Engineer: How does a nanobody grip a surface where exposed aromatic and aliphatic side chains sit among charged ones? That is the problem posed by this response regulator from Pedobacter.

Target sequence: MRKEIFLIDDDEYSLFINREIIAEHTDLPIKCFNSGIRGLEYLQSEQSVEQVLLFLDLNMPQMNGWEVLEAISSLDTKTGIQVYILSSSVDIKDQLRAQDHNLVKEYILKPLESEVAKNILT

Starting nanobody: QVQLQESGGGLVQPGGSLRLSCAASGRISSNPAFSWFRQAPGKEREFVAVARFSGGSTFYADSVQGRFTVSRDDAKNTVYLQMNSLKPEDTAVYYCAIAIEDSRGVLDFYWGQGTQVTVSA

In silico complex, binder last:
């Protein structure tokens, strides 16, 4: 089974940090995108990946994380996508919305702790 | 395709200063971001600083805030780390990293080989 990890976050500093933390706990390929549009274009064009664990930021310009989630729900793909929201938002409405979304496995508050990544990836 | 060469590491006494350089060469066609990480013996690699490209902000780990300064020379694709008021706990191998977007929108990460910084009396 081909399984990969995707990170979507418009902030390159977040991508540097979170990629390194995740890489310490897995040998799976990790792909990073600095926009939701980039990540979606890749998912639409790449059909060889069977499962994706997606770490998704909410607050992004042009296409926010909620818009990415809606677009993912509409993709015509065989790829199984599991989403981990990774956000700085402490708004209870965001957390409740994530809890009710069938693709979302967990709402993780930034910063991503190494122990949290370990628990998800092992 | 991209090669990173770190320099400027060495042995320094507590309270001293060092300046690290990281020169990127090869195919750098997008607006890259540069970062510094470090790894002390027996510990996980930790973030130190990032310089976002083209007028982006810089960020620093709390442990180095106010003591370290990251800067970049875009004409030379080079990032620098000025380290002042060095402490023994700053002893580590320092790694430069660059993030570059490929034609499919995936960010490719490249790491240098590291340069040793030792802060000891």
């Amino acid at each position: 089974m081909r399984k990969e990890i995707f990170l979507i976050d418009d902030d390159e500093y977040s991508l540097f940090i979170n990629r390194e933390i995740i890489a310490e706990h897995t040998d799976l390929p990790i792909k990073c995108f600095n926009s939701g549009i980039r990540g979606l274009e890749y998912l639409q064009s790449e059909q060889s990946v069977e499962q994706v664990l997606l770490f998704l930021d909410l607050n992004m310009p042009q296409m926010n994380g909620w818009e990415v989630l809606e677009a993912i729900s509409s993709l015509d793909t065989k790829t199984g996508i599991q989403v981990y929201i990774l956000s700085s938002s402490v708004d209870i409405k965001d957390q409740l919305r994530a809890q009710d979304h069938n693709l979302v496995k967990e709402y993780i508050l930034k910063p991503l702790e190494s122990e949290v990544a370990k628990n998800i990836l092992t | 395709q991209v090669q990173l060469q770190e320099s400027g590491g060495g042995l320094v006494q507590p309270g001293g200063s060092l300046r690290l350089s990281c020169a990127a060469s090869g195919r750098i066609s997008s607006n890259p971001a540069f970062s510094w990480f470090r790894q002390a013996p027996g510990k996980e690699r930790e973030f130190v600083a990032v310089a976002r490209f083209s007028g982006g902000s810089t960020f620093y780990a709390d442990s180095v805030q106010g003591r370290f300064t990251v800067s970049r020379d875009d004409a030379k694709n080079t990032v620098y780390l000025q380290m002042n008021s060095l402490k023994p706990e700053d002893t580590a191998v320092y790694y430069c990293a660059i993030a570059i977007e490929d034609s499919r929108g995936v960010l490719d990460f490249y790491w240098g080989q590291g340069t040793q910084v030792t802060v000891s009396a």

Analyst: It has to cover the greasy parts without stranding charges away from water. All structures and outcomes here are computed, not measured. Numbering runs sequentially along each chain, with no antibody scheme.

Engineer: The first trial is R52L/G105F. Binder R52, in CDR2, forms a salt bridge with target D11, while G105, in CDR3, grazes C32, F33 and R38. Would switching to this variant improve our hit?

Analyst: No, it is a large predicted setback, with no reliable pose. Leucine cannot keep the salt bridge and phenylalanine may crowd the loop, but either could be responsible.

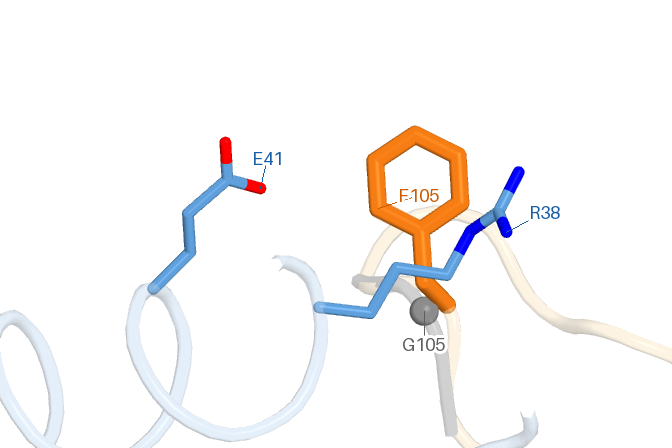
G105F near target R38 and E41, with the old side chain gray, the new one orange and target residues blue. Here and below, any dashes link polar atoms that lie close in one sampled model; only those that persist from model to model count as bonds in the text.

Engineer: Binder F34, in CDR1, has no steady target contact. Would F34W make the binder better?

Analyst: Probably, yes, and by a large predicted margin, so it carries forward. W34 only brushes target F16, while binder W111 gains a hydrogen bond to target E20. The larger ring may help indirectly by settling neighboring loops.

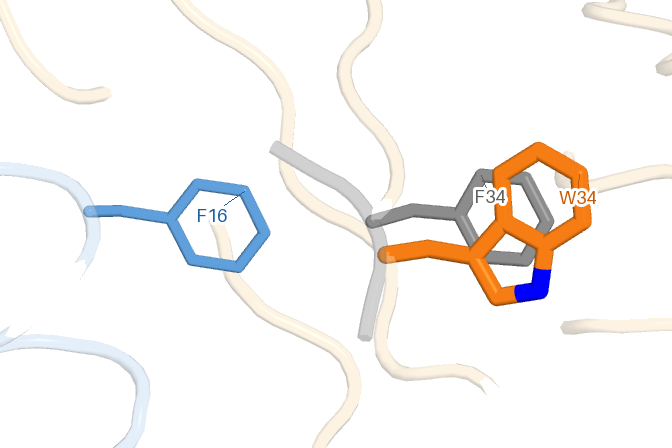
F34W beside target F16.

Engineer: Next is L107V/F109D, in CDR3. L107 rests on target C32 and hydrogen-bonds to it backbone to backbone; F109 touches L15, F16, R19 and C32. True or false: this binds less tightly than the best design so far.

Analyst: True, far less tightly in the prediction, and no dependable pose emerges. Aspartate beside a hydrophobic patch is a likely cost, though valine may also disturb the backbone pairing.

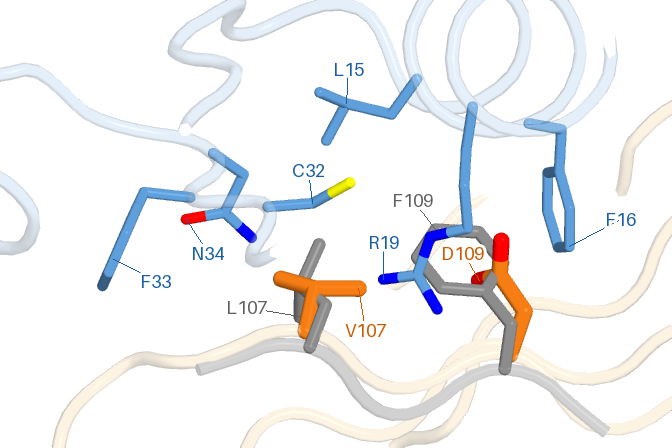
L107V/F109D with target L15, F16, R19, C32, F33 and N34.

Engineer: Also in CDR3, A99 touches target F16 and R104 lies against Y42. Is A99L/R104G a stronger or weaker binder?

Analyst: Stronger, as modelled, and both edits stay. L99 reaches L15 as well as F16, while G104 only skims Y42. Binder A33 gains F16 and L107 gains N34, although F109 loses L15 and C32, and W111 its hydrogen bond. Leucine plausibly fills space that alanine left empty, but its share is not isolated.

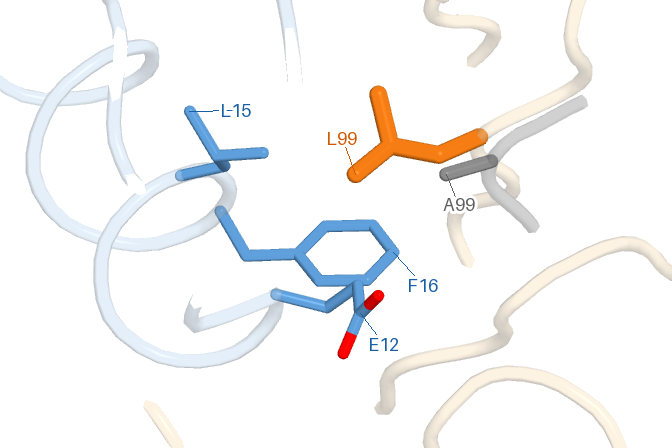
A99L with target E12, L15 and F16.

Engineer: V50, in CDR2, sits against target Y13 and F16, and E101, in CDR3, pairs with R38. Is V50G/E101L likely to make the binder stickier?

Analyst: No, likely much less sticky. G50 has no steady contact, and L101 touches R38 without complementing its charge. Lost packing and the lost salt bridge could both matter.

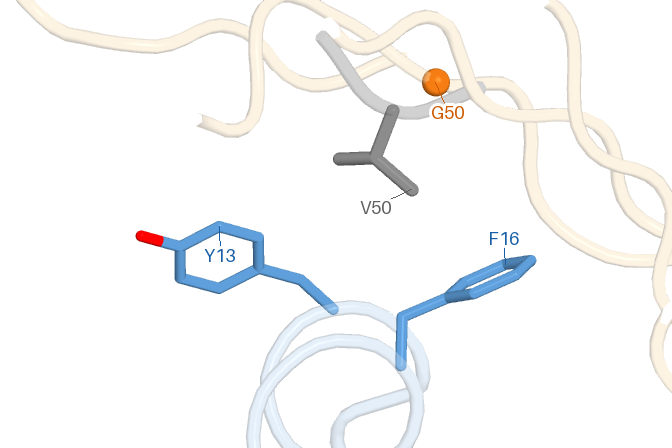
V50G with target Y13 and F16.

Engineer: Binder F109 now lies on target F16 and R19. Would adopting F109P improve on the best design so far?

Analyst: No, the predicted setback is large, and the pose becomes uncertain. Proline removes the aromatic ring and constrains the backbone, so this position probably supports packing, loop shape or both.

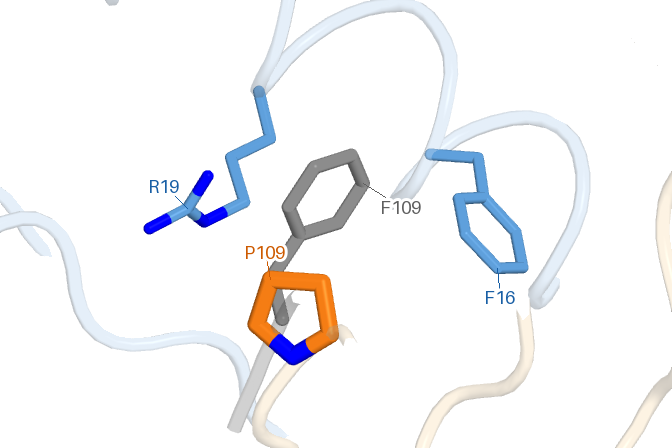
F109P with target F16 and R19.

Engineer: Binder R52 pairs with target D11 and touches E12; F109 still covers F16 and R19. Would R52Y/F109G make the binder better?

Analyst: Probably not; it looks far worse, with no trustworthy predicted pose. Tyrosine lacks the charge that suits those acidic residues, and glycine has no side chain to cover F16. Their effects cannot be separated.

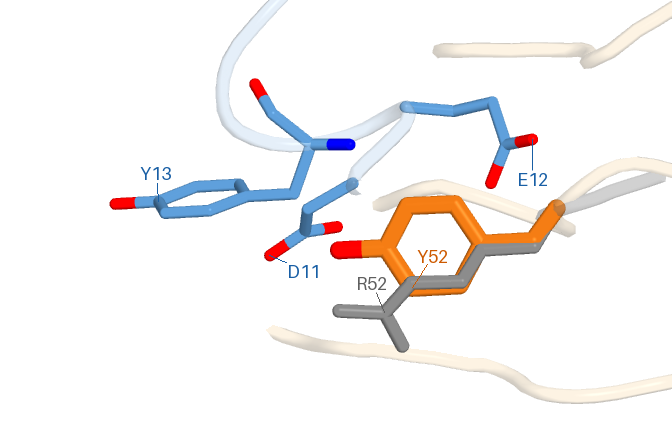
R52Y, laid onto the earlier design's pose, with target D11, E12 and Y13.

Engineer: E101G/F109I changes the binder's salt bridge to R38 and its contact with F16 and R19. True or false: it binds less tightly.

Analyst: True, predicted binding is weaker. I109 keeps both partners, but G101 makes no steady contact, and binder A33 loses F16. The missing charge pair may explain it, though isoleucine may also fit less well than a flat ring.

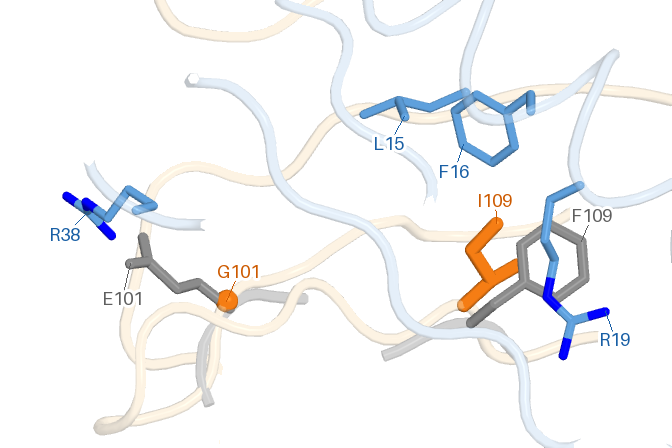
E101G/F109I with target L15, F16, R19 and R38.

Engineer: In CDR2, V50 meets target Y13 and F16, and F53 meets E12 and N34. Is V50W/F53L stronger or weaker?

Analyst: Much weaker, by prediction. W50 touches E12 instead of the aromatic pair, and L53 has no lasting contact. Binder A33 loses E12 and F16, and framework F47 loses I17. Tryptophan may be too bulky here, shifting the surrounding interface.

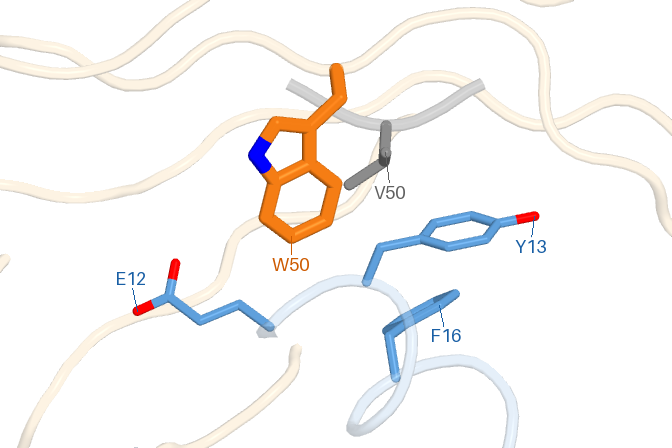
V50W with target E12, Y13 and F16.

Engineer: F59, in CDR2, leans on target Y13. Is F59V likely to make the binder stickier?

Analyst: No, likely less sticky. V59 hardly reaches Y13, suggesting that valine is too short to cover that ring.

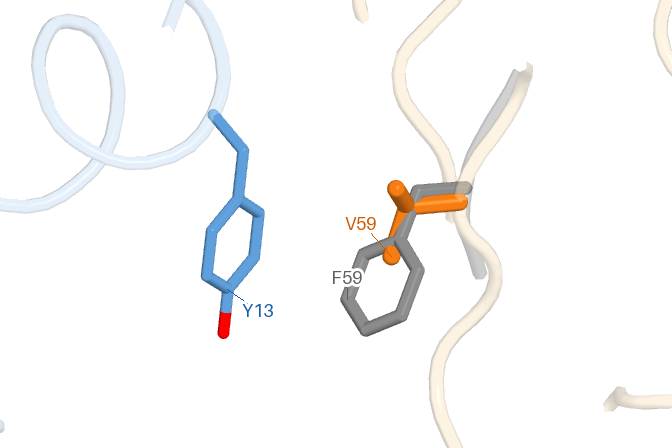
F59V beside target Y13.

Engineer: Take F59L/G104D, with binder F59 on target Y13 and G104 skimming Y42. Would that swap improve our hit?

Analyst: No, it is a lateral change in the prediction and is not kept. L59 packs against Y13 and D104 against Y42. Leucine's longer reach may suffice where valine's does not, although the two edits could offset each other.

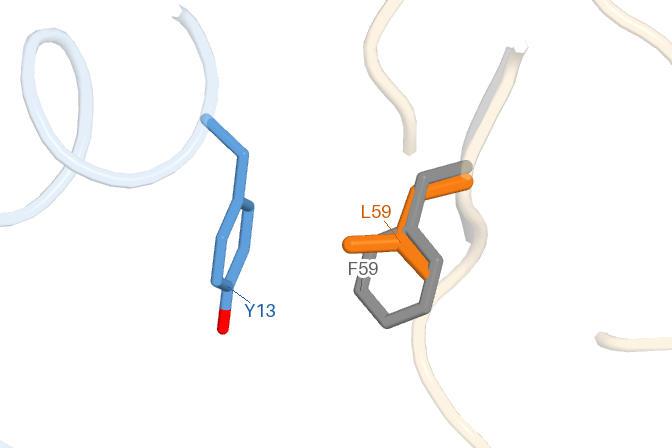
F59L beside target Y13.

Engineer: Binder F53 touches target E12 and N34, and V106, in CDR3, touches K31, F33 and Y42. Would F53S/V106W make the binder better?

Analyst: Probably, yes; predicted binding improves, and both edits carry forward. S53 hydrogen-bonds to E12, and W106 keeps valine's partners. Binder L99 gains E12 as R52 loses it. A hydroxyl suits a carboxylate, and a broad ring may cover the aromatic patch better, but neither edit earns the credit alone.

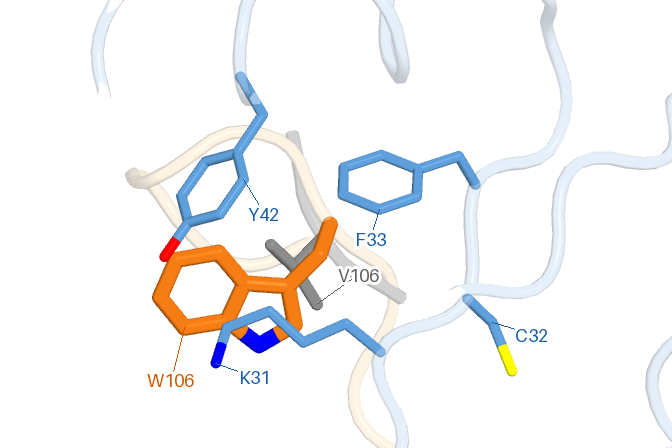
V106W with target K31, C32, F33 and Y42.

Engineer: S35, in CDR1, touches target F16, while F109 touches F16 and R19. True or false: S35D/F109I binds less tightly than the best design so far.

Analyst: True, and the predicted loss is large. Both new residues keep those partners, so the contacts alone don't explain it. Burying aspartate against F16 could be costly, and isoleucine may contribute.

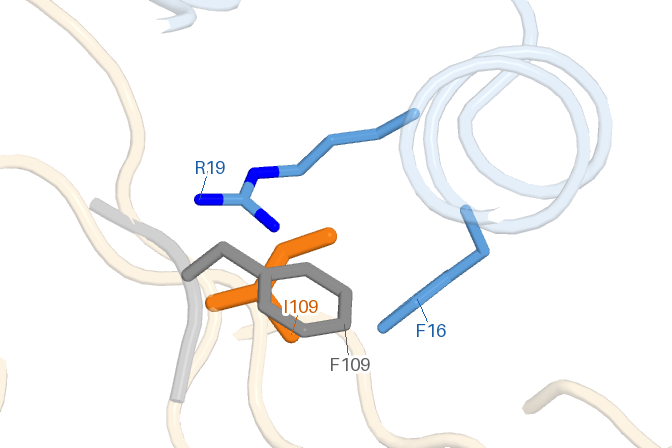
F109I with target F16 and R19.

Engineer: Binder F59 rests on target Y13, and L99 now spans E12, L15, F16 and C32. Is F59H/L99V stronger or weaker?

Analyst: Far weaker, as computed. H59 still meets Y13, but V99 retains only F16. Binder F109 picks up L15 and C32, while A33 loses F16 and F37 loses E20. Valine probably underfills the space, and histidine's polarity may add to the cost.

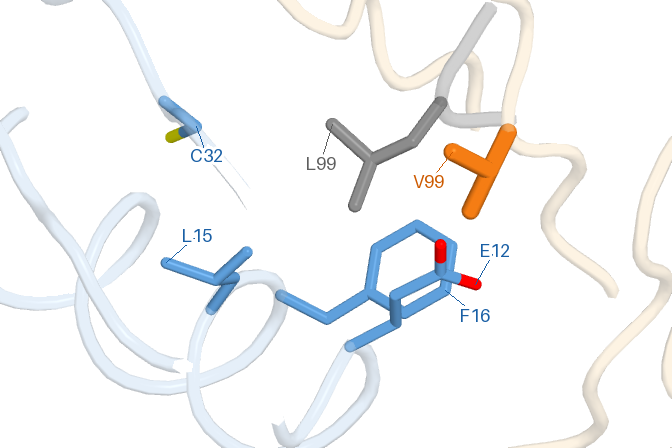
L99V with target E12, L15, F16 and C32.

Engineer: With binder L99 on that same patch and G105 grazing target F33 and R38, is L99Y/G105L likely to make the binder stickier?

Analyst: No, likely far less sticky, with no convincing pose. Tyrosine may overfill leucine's space, or the loop may need glycine's small size and flexibility at 105.

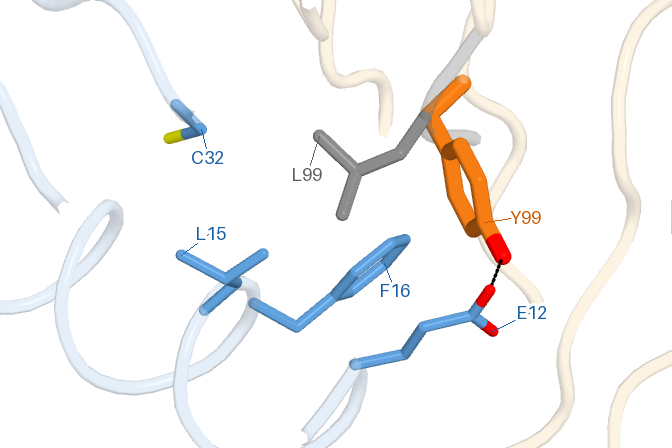
L99Y with target E12, L15, F16 and C32.

Engineer: Which design is best overall?

Analyst: The one carrying F34W/F53S/A99L/R104G/V106W. It is predicted to bind far better than the start, with a confidently modelled interface.

Final sequence: QVQLQESGGGLVQPGGSLRLSCAASGRISSNPAWSWFRQAPGKEREFVAVARSSGGSTFYADSVQGRFTVSRDDAKNTVYLQMNSLKPEDTAVYYCAILIEDSGGWLDFYWGQGTQVTVSA

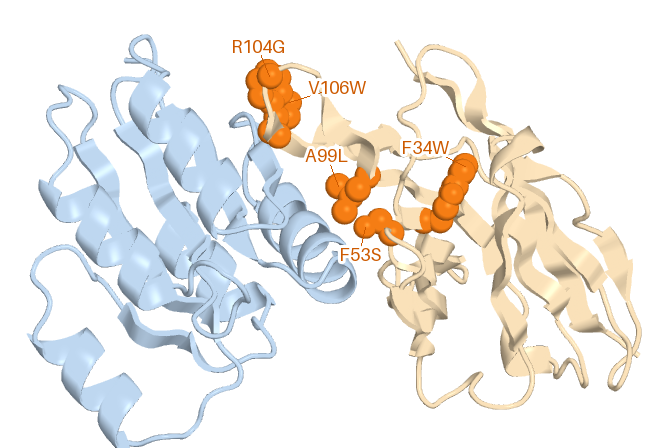
The whole final complex, with the target pale blue, the binder pale orange and side chains that differ from the start as orange spheres.

Engineer: What does this target want from a binder?

Analyst: The predictions favor close, mostly hydrophobic cover for the helix bearing target Y13 and F16. Binder A33, S35, F37, V50, A97, L99 and F109 surround F16, while F47, V50 and F59 meet Y13. They favor leucine at 99, phenylalanine at 109, phenylalanine or perhaps leucine at 59, and tryptophan at 34, despite its scant direct contact.

Beside that core, the favored design lays W106 over target K31, F33 and Y42, and pairs L107's backbone with C32. Its polar residues find matching partners: binder R52 with D11, S53 with E12 and E101 with R38.

The clearest things to avoid are proline at 109 and valine at 59. On the less certain evidence of paired edits, the predictions also disfavor acidic side chains against F16, very small or bulky replacements at 50 and 99, large residues at 105, and giving up the salt bridges.